# A nanobody against the tryptophan loop and neighbouring cleft of peptide deformylase

A tryptophan in a surface loop is the landmark of this site on peptide deformylase from Actinomycetota, the enzyme that removes the formyl group from newly made proteins. All structures and binding outcomes here were computer predictions, with nothing measured at the bench.

Target sequence: MAVREIRLFGDPILKTVSQPITEITDSIRSLVVDLEQTTAITGRAGVAANQIGVNLRAFGYHVEGVVGHFINPEIIEQSGELIELDEGCLSLPEIWSKTPRYAKIVIRGQKVTGEMFQQEAEGLLAQVFQHEVDHLDGLVYLDRLEASARKVCMAALRDTTWFMRN

Starting nanobody: QVQLVESGGGLVQPGGSLRLSCAASGIDIRGLTAGWYRQAPGKQRELVARSSIVEPTKYADSVKGRFTISRDNDKSTVYLQMNSLKPEDTAVYYCNIRGPLGGGLITIDSWGQGTQVTVSS

Folding the sequences together gives this model.
């Protein structure tokens, strides 16, 4: 049970589709605790399991003082307009971009207790849920950008010390 | 808590120079957008200079070639070097830091209390 290190862009696990969780074991209970503790750090809103090196479909979130998790999450509805939101990622330090996200969504998944849970979300919570589900599908927010915006972000990556080793 | 404190303002003659500093506490400014704004009496606050990793550095037309924004990420400090000062540069200067905190999804948009710059003979 610990706060876990965040895997950085370039790590293959971030491009790998995460595996479904078929049984809630003690190992899965420990994963959920680690996700929630890692996400609960001040200034963090969400952490997907693959960002902490675990190729399983779970994430933790921390929005407006509420810490929670989902197992095998699925966004089942997306509504409203796509809006451009300021978005960064713990796996892409120092980089951010306006990223198109649906304003409202409905997410469905399981809690570590075994309970199936369905939740409407809007605002930051909707952004977090879309961001974290993308991670589990092997995507980062750069994959949602138009080509010109992605080129700007890729150029900025070359100016960071963590991405460019010389 | 994020706090921004400007310093370095004062009274200076036309043609003189000042260097403004903005010390940011409680935050790592690496990757964030930093800006200097100014407000003269009876006018709206206007952008003077902006530094960002995701956009080119921008200067107001009235200060291009005279002012330079810079930063020291290790000290979480943003600077504005002001050269060839003119009476029209007289204003309260404000520091602004904004963007995704820690590279995540939580954003900030923080302002300092301002520092007075007066250019007068």
């Amino acid at each position: 049970m610990a706060v876990r290190e965040i895997r950085l862009f370039g790590d293959p696990i971030l491009k790998t589709v995460s595996q479904p969780i078929t049984e809630i074991t003690d190992s899965i209970r420990s994963l959920v605790v680690d996700l929630e503790q890692t996400t609960a750090i001040t200034g963090r809103a969400g952490v997907a399991a693959n960002q902490i090196g675990v190729n399983l479909r779970a994430f933790g979130y921390h929005v407006e003082g509420v810490v929670g998790h989902f197992i095998n999450p699925e966004i089942i509805e997306q509504s409203g307009e796509l809006i451009e939101l300021d978005e960064g990622c713990l796996s892409l330090p120092e980089i951010w971009s306006k990223t198109p996200r649906y304003a409202k969504i409905v997410i469905r998944g399981q809690k570590v207790t075994g309970e199936m849970f369905q939740q409407e979300a809007e605002g930051l919570l909707a952004q977090v849920f879309q961001h974290e589900v993308d991670h589990l599908d092997g995507l980062v927010y750069l994959d949602r950008l138009e080509a010109s915006a992605r080129k700007v972000c890729m150029a900025a990556l070359r100016d960071t010390t963590w991405f460019m080793r010389n | 808590q994020v706090q921004l404190v400007e310093s370095g303002g004062g009274l200076v003659q036309p043609g003189g120079s000042l260097r403004l500093s903005c010390a940011a506490s409680g935050i790592d400014i690496r990757g964030l957008t930093a800006g200097w704004y100014r407000q003269a009496p009876g006018k709206q606050r206007e952008l003077v200079a902006r530094s960002s990793i995701v956009e080119p550095t921008k200067y107001a037309d009235s200060v291009k070639g005279r002012f330079t924004i810079s930063r020291d990420n290790d000290k979480s400090t943003v600077y504005l070097q002001m050269n060839s000062l003119k009476p029209e540069d007289t204003a309260v200067y404000y520091c602004n830091i904004r963007g995704p905190l820690g590279g995540g999804l939580i954003t900030i948009d923080s302002w300092g209390q301002g520092t007075q710059v007066t250019v007068s003979s």

Numbering runs sequentially along each chain, without an antibody scheme. At the start, the binder's Gly31, Val54 and Pro100 surrounded that tryptophan, Trp96. CDR3 reached into the neighbouring cleft, where Gly103 and Gly104 formed backbone hydrogen bonds and Leu105 lay against the target's Glu87, Gln127, Val128 and His131. Each round mutated the best design so far, the parent.

## The CDR3 tip and its flanks

Round 1 put arginine in place of Thr33 and proline in place of Gly102, and predicted binding was stronger. Threonine had only grazed the target's Trp96, whereas arginine lay against it, as suits a long, cationic side chain beside an aromatic ring. Pro102 made little contact but may have stiffened CDR3. Pro100 gained the target's Asp86 and Glu87, while Gly103 lost its hydrogen bonds to Cys89 and Leu90. Neither mutation could be credited alone, and both were carried forward.

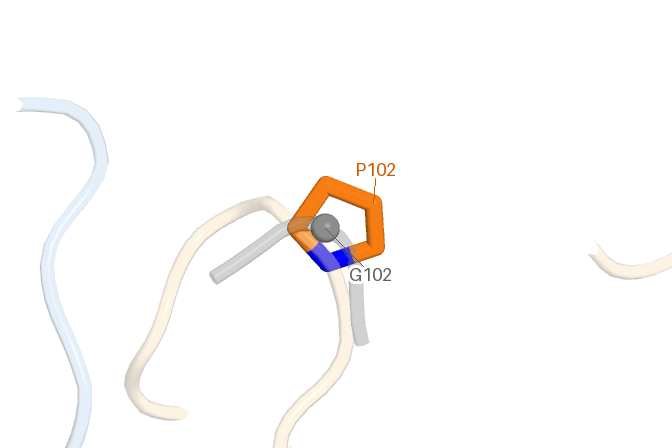
Proline in place of Gly102, with old in gray, new in orange and no target residue (blue in these close-ups) near enough to draw. The close-ups each come from a single predicted structure, whose polar contacts are dashed; some don't hold up in repeat predictions, and the text doesn't count them.

Round 2, with lysine in place of Arg30 and tyrosine in place of Gly104, was predicted to be severely damaging. No reliable complex emerged. In the parent, Arg30 rested on the target's Glu94 and Gly104 bonded to the backbone of its Gly88, a close approach that may leave little room for a side chain.

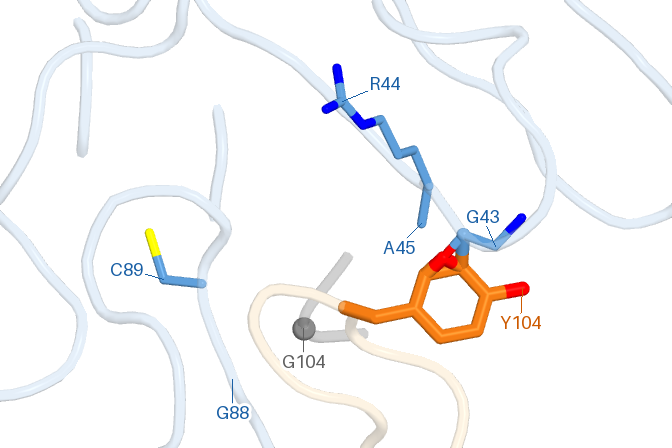
Tyrosine in place of Gly104, with the target's Gly43, Arg44, Ala45, Gly88 and Cys89.

With arginine in place of Gly103 and phenylalanine in place of Leu105, round 3 gave far weaker predicted binding. The nanobody could not be placed with confidence. Gly103 had skimmed the target's Gly43, Arg44, Cys89 and Leu90, and Leu105 had sat in its pocket, so enlarging both probably crowded the cleft.

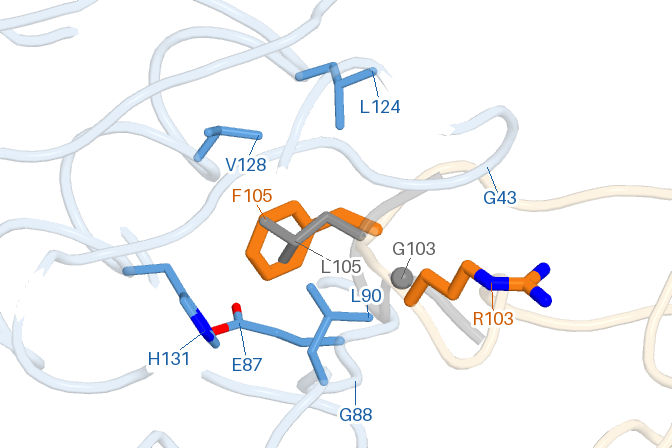
Arginine in place of Gly103 and phenylalanine in place of Leu105, near the target's Gly43, Glu87, Leu90, Val128 and His131.

Round 4 tried leucine in place of Ile53 and isoleucine in place of Leu105, and the predicted effect was negative. Leu53 settled against the target's Ala156, which isoleucine had only brushed. Ile105 kept Gln127, Val128 and His131 but lost Ala45 and Glu87, suggesting that a side chain branched nearer the backbone fitted the pocket less well.

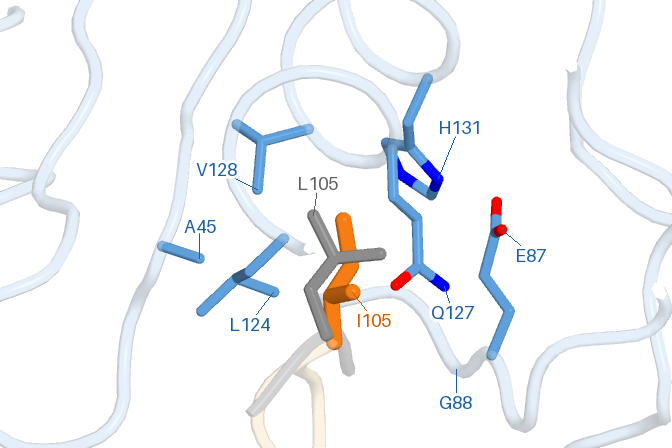
Isoleucine in place of Leu105, among the target's Ala45, Glu87, Gln127, Val128 and His131.

## From Asp86 to Trp96 on the target

In round 5, tyrosine in place of Arg30 and asparagine in place of Arg98 were expected to hurt. Tyr30 still lay on the target's Glu94, though without a complementary charge. Arg98 had formed a salt bridge with the target's Asp86, albeit near its like-charged Lys98; the shorter asparagine held no lasting contact. The binder's Arg33 took up both the bridge and the unfavourable neighbour.

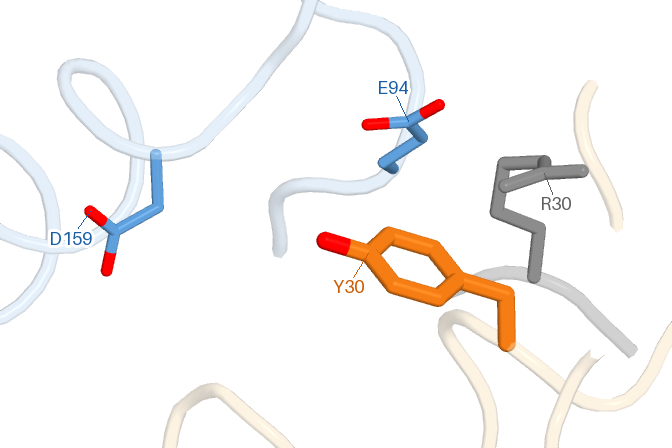
Tyrosine in place of Arg30, beside the target's Glu94 and Asp159.

Round 6 introduced glutamate in place of Gly103 and alanine in place of Gly104, with a strongly negative predicted effect. The model found no dependable binding mode. The parent's close backbone approach to the target's Gly88 may have required glycine's small size or its unusual backbone angles.

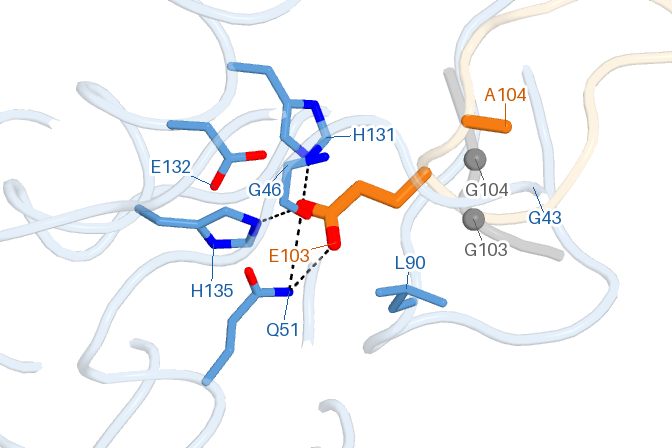
Glutamate in place of Gly103 and alanine in place of Gly104, near the target's Gly43, Leu90, His131 and Glu132.

Tyrosine in place of Arg33 and threonine in place of Ser52 made predicted binding much weaker in round 7. Tyr33 lay against the target's Trp96 as arginine had, and Thr52 touched it as lightly as serine. The contacts did not explain so large a drop.

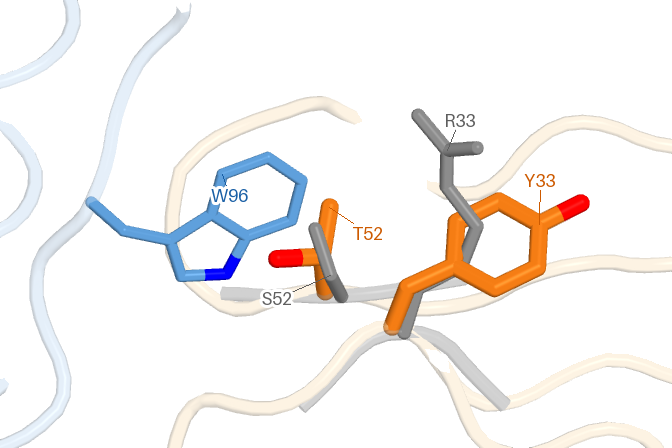
Tyrosine in place of Arg33 and threonine in place of Ser52, with the target's Trp96.

Round 8 tested leucine in place of Val54, which was predicted to be tolerated, with essentially no change. Leucine kept the target's Trp96 but gave up Ile95. Meanwhile Thr107 gained the target's Asp86, and Pro100 slipped off Asp86 and Glu87. The extra bulk brought no evident benefit, and valine stayed.

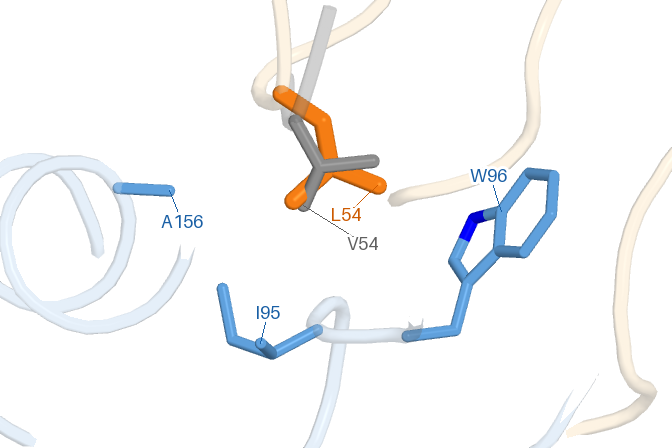
Leucine in place of Val54, beside the target's Ile95, Trp96 and Ala156.

## The pocket and the CDR2 edge

For round 9, leucine in place of Gly104 and methionine in place of Ile106 were expected to hurt badly. Leu104 gave up the hydrogen bond to the target's Gly88 and reached the pocket residues that Leu105 contacted in the parent, hinting at a shifted loop. Met106 kept the target's Gly43 but lost Ala45.

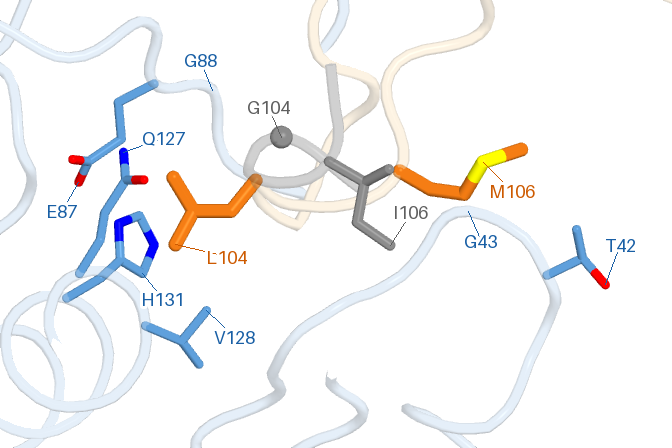
Leucine in place of Gly104 and methionine in place of Ile106, near the target's Gly43, Gly88, Gln127, Val128 and His131.

Round 10 combined leucine in place of Ile53 with isoleucine in place of Thr107, and the pair was predicted to be advantageous. Light touches became firm packing: Leu53 on the target's Glu94 and Ala156, and Ile107 on its Asp86. Arg30 also reached the target's Thr161, although Pro100 left Asp86 and Glu87. Both mutations joined the parent. Leu53 had also appeared in round 4, which pointed to Ile105 as the likelier liability there.

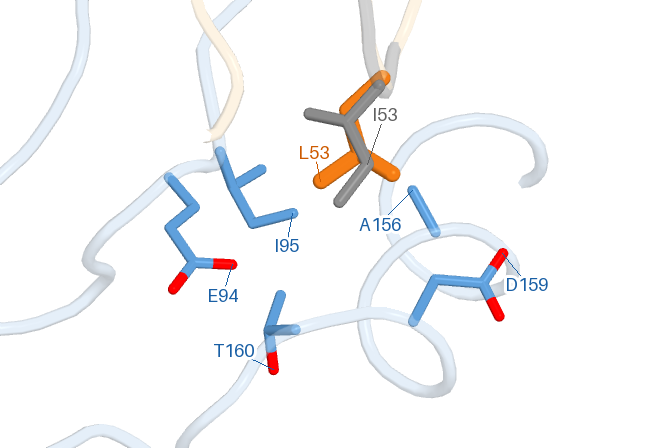
Leucine in place of Ile53, with the target's Glu94, Ile95, Ala156, Asp159 and Thr160.

Round 11 placed glutamate in place of Gly31 and aspartate in place of Ser52, and predicted binding was far weaker. No trustworthy arrangement was found. Gly31 had hydrogen-bonded through its backbone to the target's Trp96, with Ser52 just touching that residue. Crowding, or added negative charge near the target's Glu94, could have been responsible.

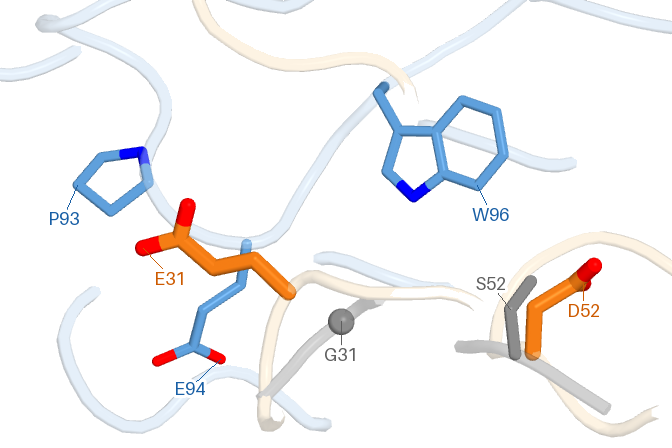
Glutamate in place of Gly31 and aspartate in place of Ser52, overlaid on the parent's pose beside the target's Pro93, Glu94 and Trp96.

The predicted effect of tryptophan in place of Pro102 and histidine in place of Leu105, in round 12, was negative. Trp102 merely brushed the target's Thr42. His105 hydrogen-bonded to the backbone of the target's Gly43, Ala45 and Gly46 and kept His131, but abandoned Glu87, Gln127 and Val128. Gly104 also lost its bond to the target's Gly88. The new polar contacts apparently did not repay these losses.

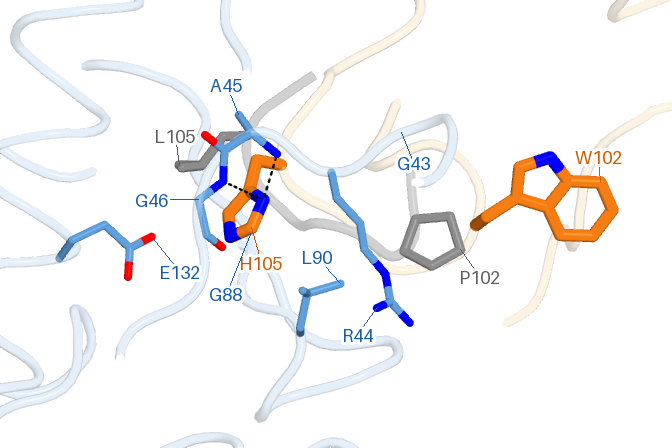
Tryptophan in place of Pro102 and histidine in place of Leu105, near the target's Gly43, Ala45, Gly46, Gly88 and Leu90.

## CDR1 and the CDR3 approach to the cleft

Round 13 brought serine in place of Arg30 and aspartate in place of Gly103, predicted to be highly damaging. Asp103 gained packing on the target's Arg44, Ala45 and Leu90, with hydrogen bonds to the backbones of Ala45 and Leu90. Ser30, however, scarcely reached the target's Glu94 and lost Thr161, and Leu53 came off Glu94 too. Either that loosening or the cost of confining a charge in the cleft may have outweighed the gains.

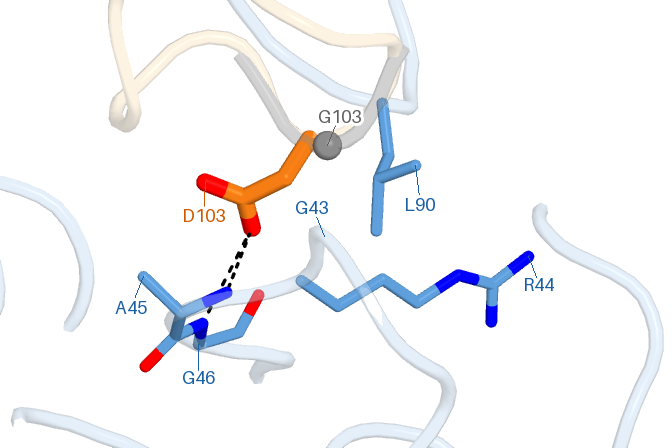
Aspartate in place of Gly103, with the target's Gly43, Arg44, Ala45, Gly46 and Leu90.

Glycine in place of Arg33 and leucine in place of Gly103, in round 14, were expected to hurt greatly. The modelled complex became too uncertain to read. The pair removed a side chain that had covered the target's Trp96 and added bulk at the CDR3 tip, and either could have mattered.

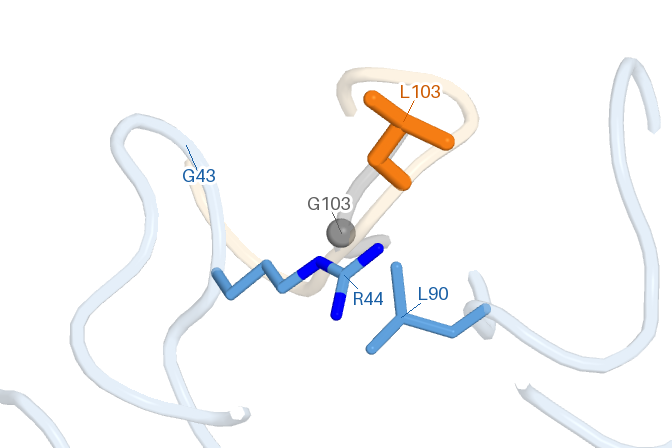
Leucine in place of Gly103, near the target's Gly43, Arg44 and Leu90.

In round 15, tyrosine in place of Arg98 was expected to help. The salt bridge to the target's Asp86 became a hydrogen bond, and the ring packed on both Asp86 and Trp96, though Arg30 lost the target's Thr161. Together with the asparagine of round 5, this suggested that reach and packing mattered more here than charge. Tyr98 was carried forward.

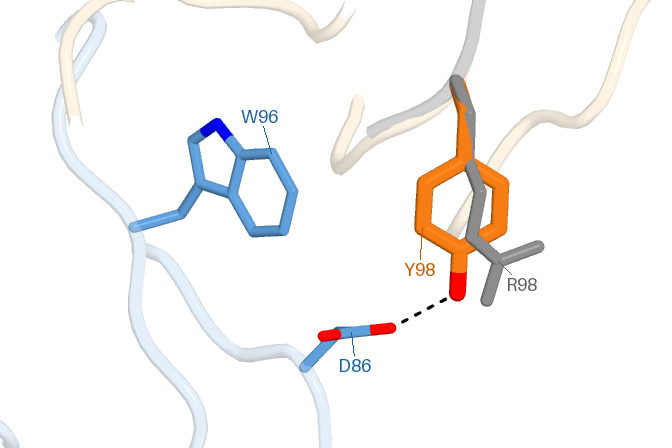
Tyrosine in place of Arg98, with the target's Asp86 and Trp96.

Round 16 paired glutamine in place of Arg30 with serine in place of Gly99, and predicted binding was much weaker. No credible docking remained. Arg30 had rested on the target's Glu94 and Gly99 had grazed its Trp96; a lost charge or a less flexible CDR3 was a plausible cause.

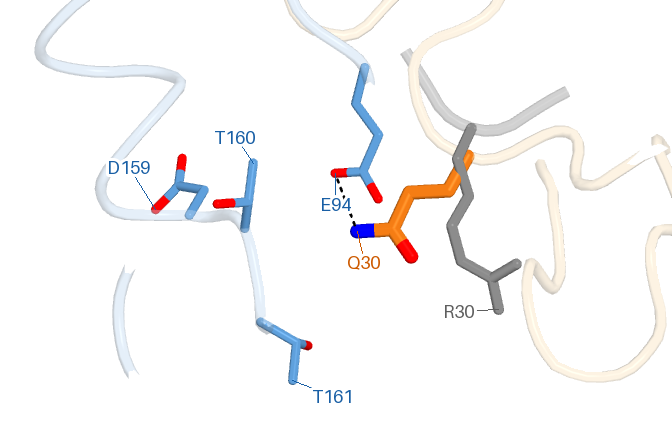
Glutamine in place of Arg30, near the target's Glu94, Asp159, Thr160 and Thr161.

## What this surface asks of a binder

The best design came from round 15 and carried Arg33, Leu53, Tyr98, Pro102 and Ile107. Its interface was confidently modelled, and its predicted binding was far stronger than at the start.

Final nanobody: QVQLVESGGGLVQPGGSLRLSCAASGIDIRGLRAGWYRQAPGKQRELVARSSLVEPTKYADSVKGRFTISRDNDKSTVYLQMNSLKPEDTAVYYCNIYGPLPGGLIIIDSWGQGTQVTVSS

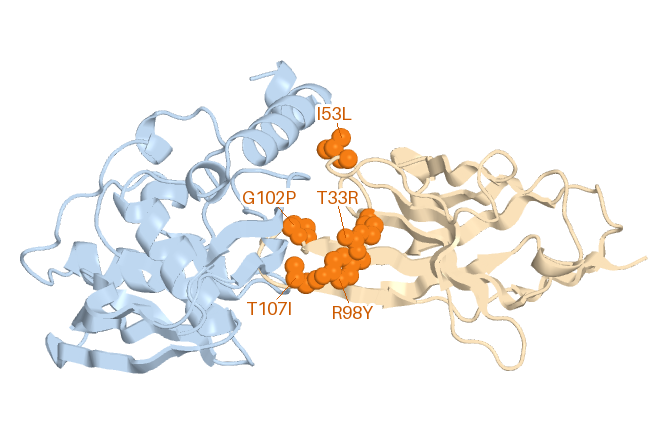
The final complex, with the target pale blue, the binder pale orange and side chains that differ from the start as orange spheres.

The predictions favored enclosing the target's Trp96 with the binder's Arg33, Val54, Glu55, Tyr98 and Pro100, plus the backbone of Gly31. Tyrosine at 98, a long aromatic able to hydrogen-bond to the target's Asp86, was the only gain isolated to one mutation. At the edges, they favored aliphatic packing by Leu53 on the target's Ala156 and Ile107 on its Asp86, with Arg30 retained beside its Glu94.

In the cleft, they favored glycine at binder positions 103 and 104, leucine at 105 for the pocket at the target's Val128 and His131, and Ile106 against its Ala45. They disfavored side chains on that glycine pair, reshaping Leu105, replacing Arg30 or Arg33, and adding acids at 31 and 52, although each of these was tested only alongside another mutation. Extra hydrogen bonds in the cleft were not enough to strengthen predicted binding when established contacts were lost.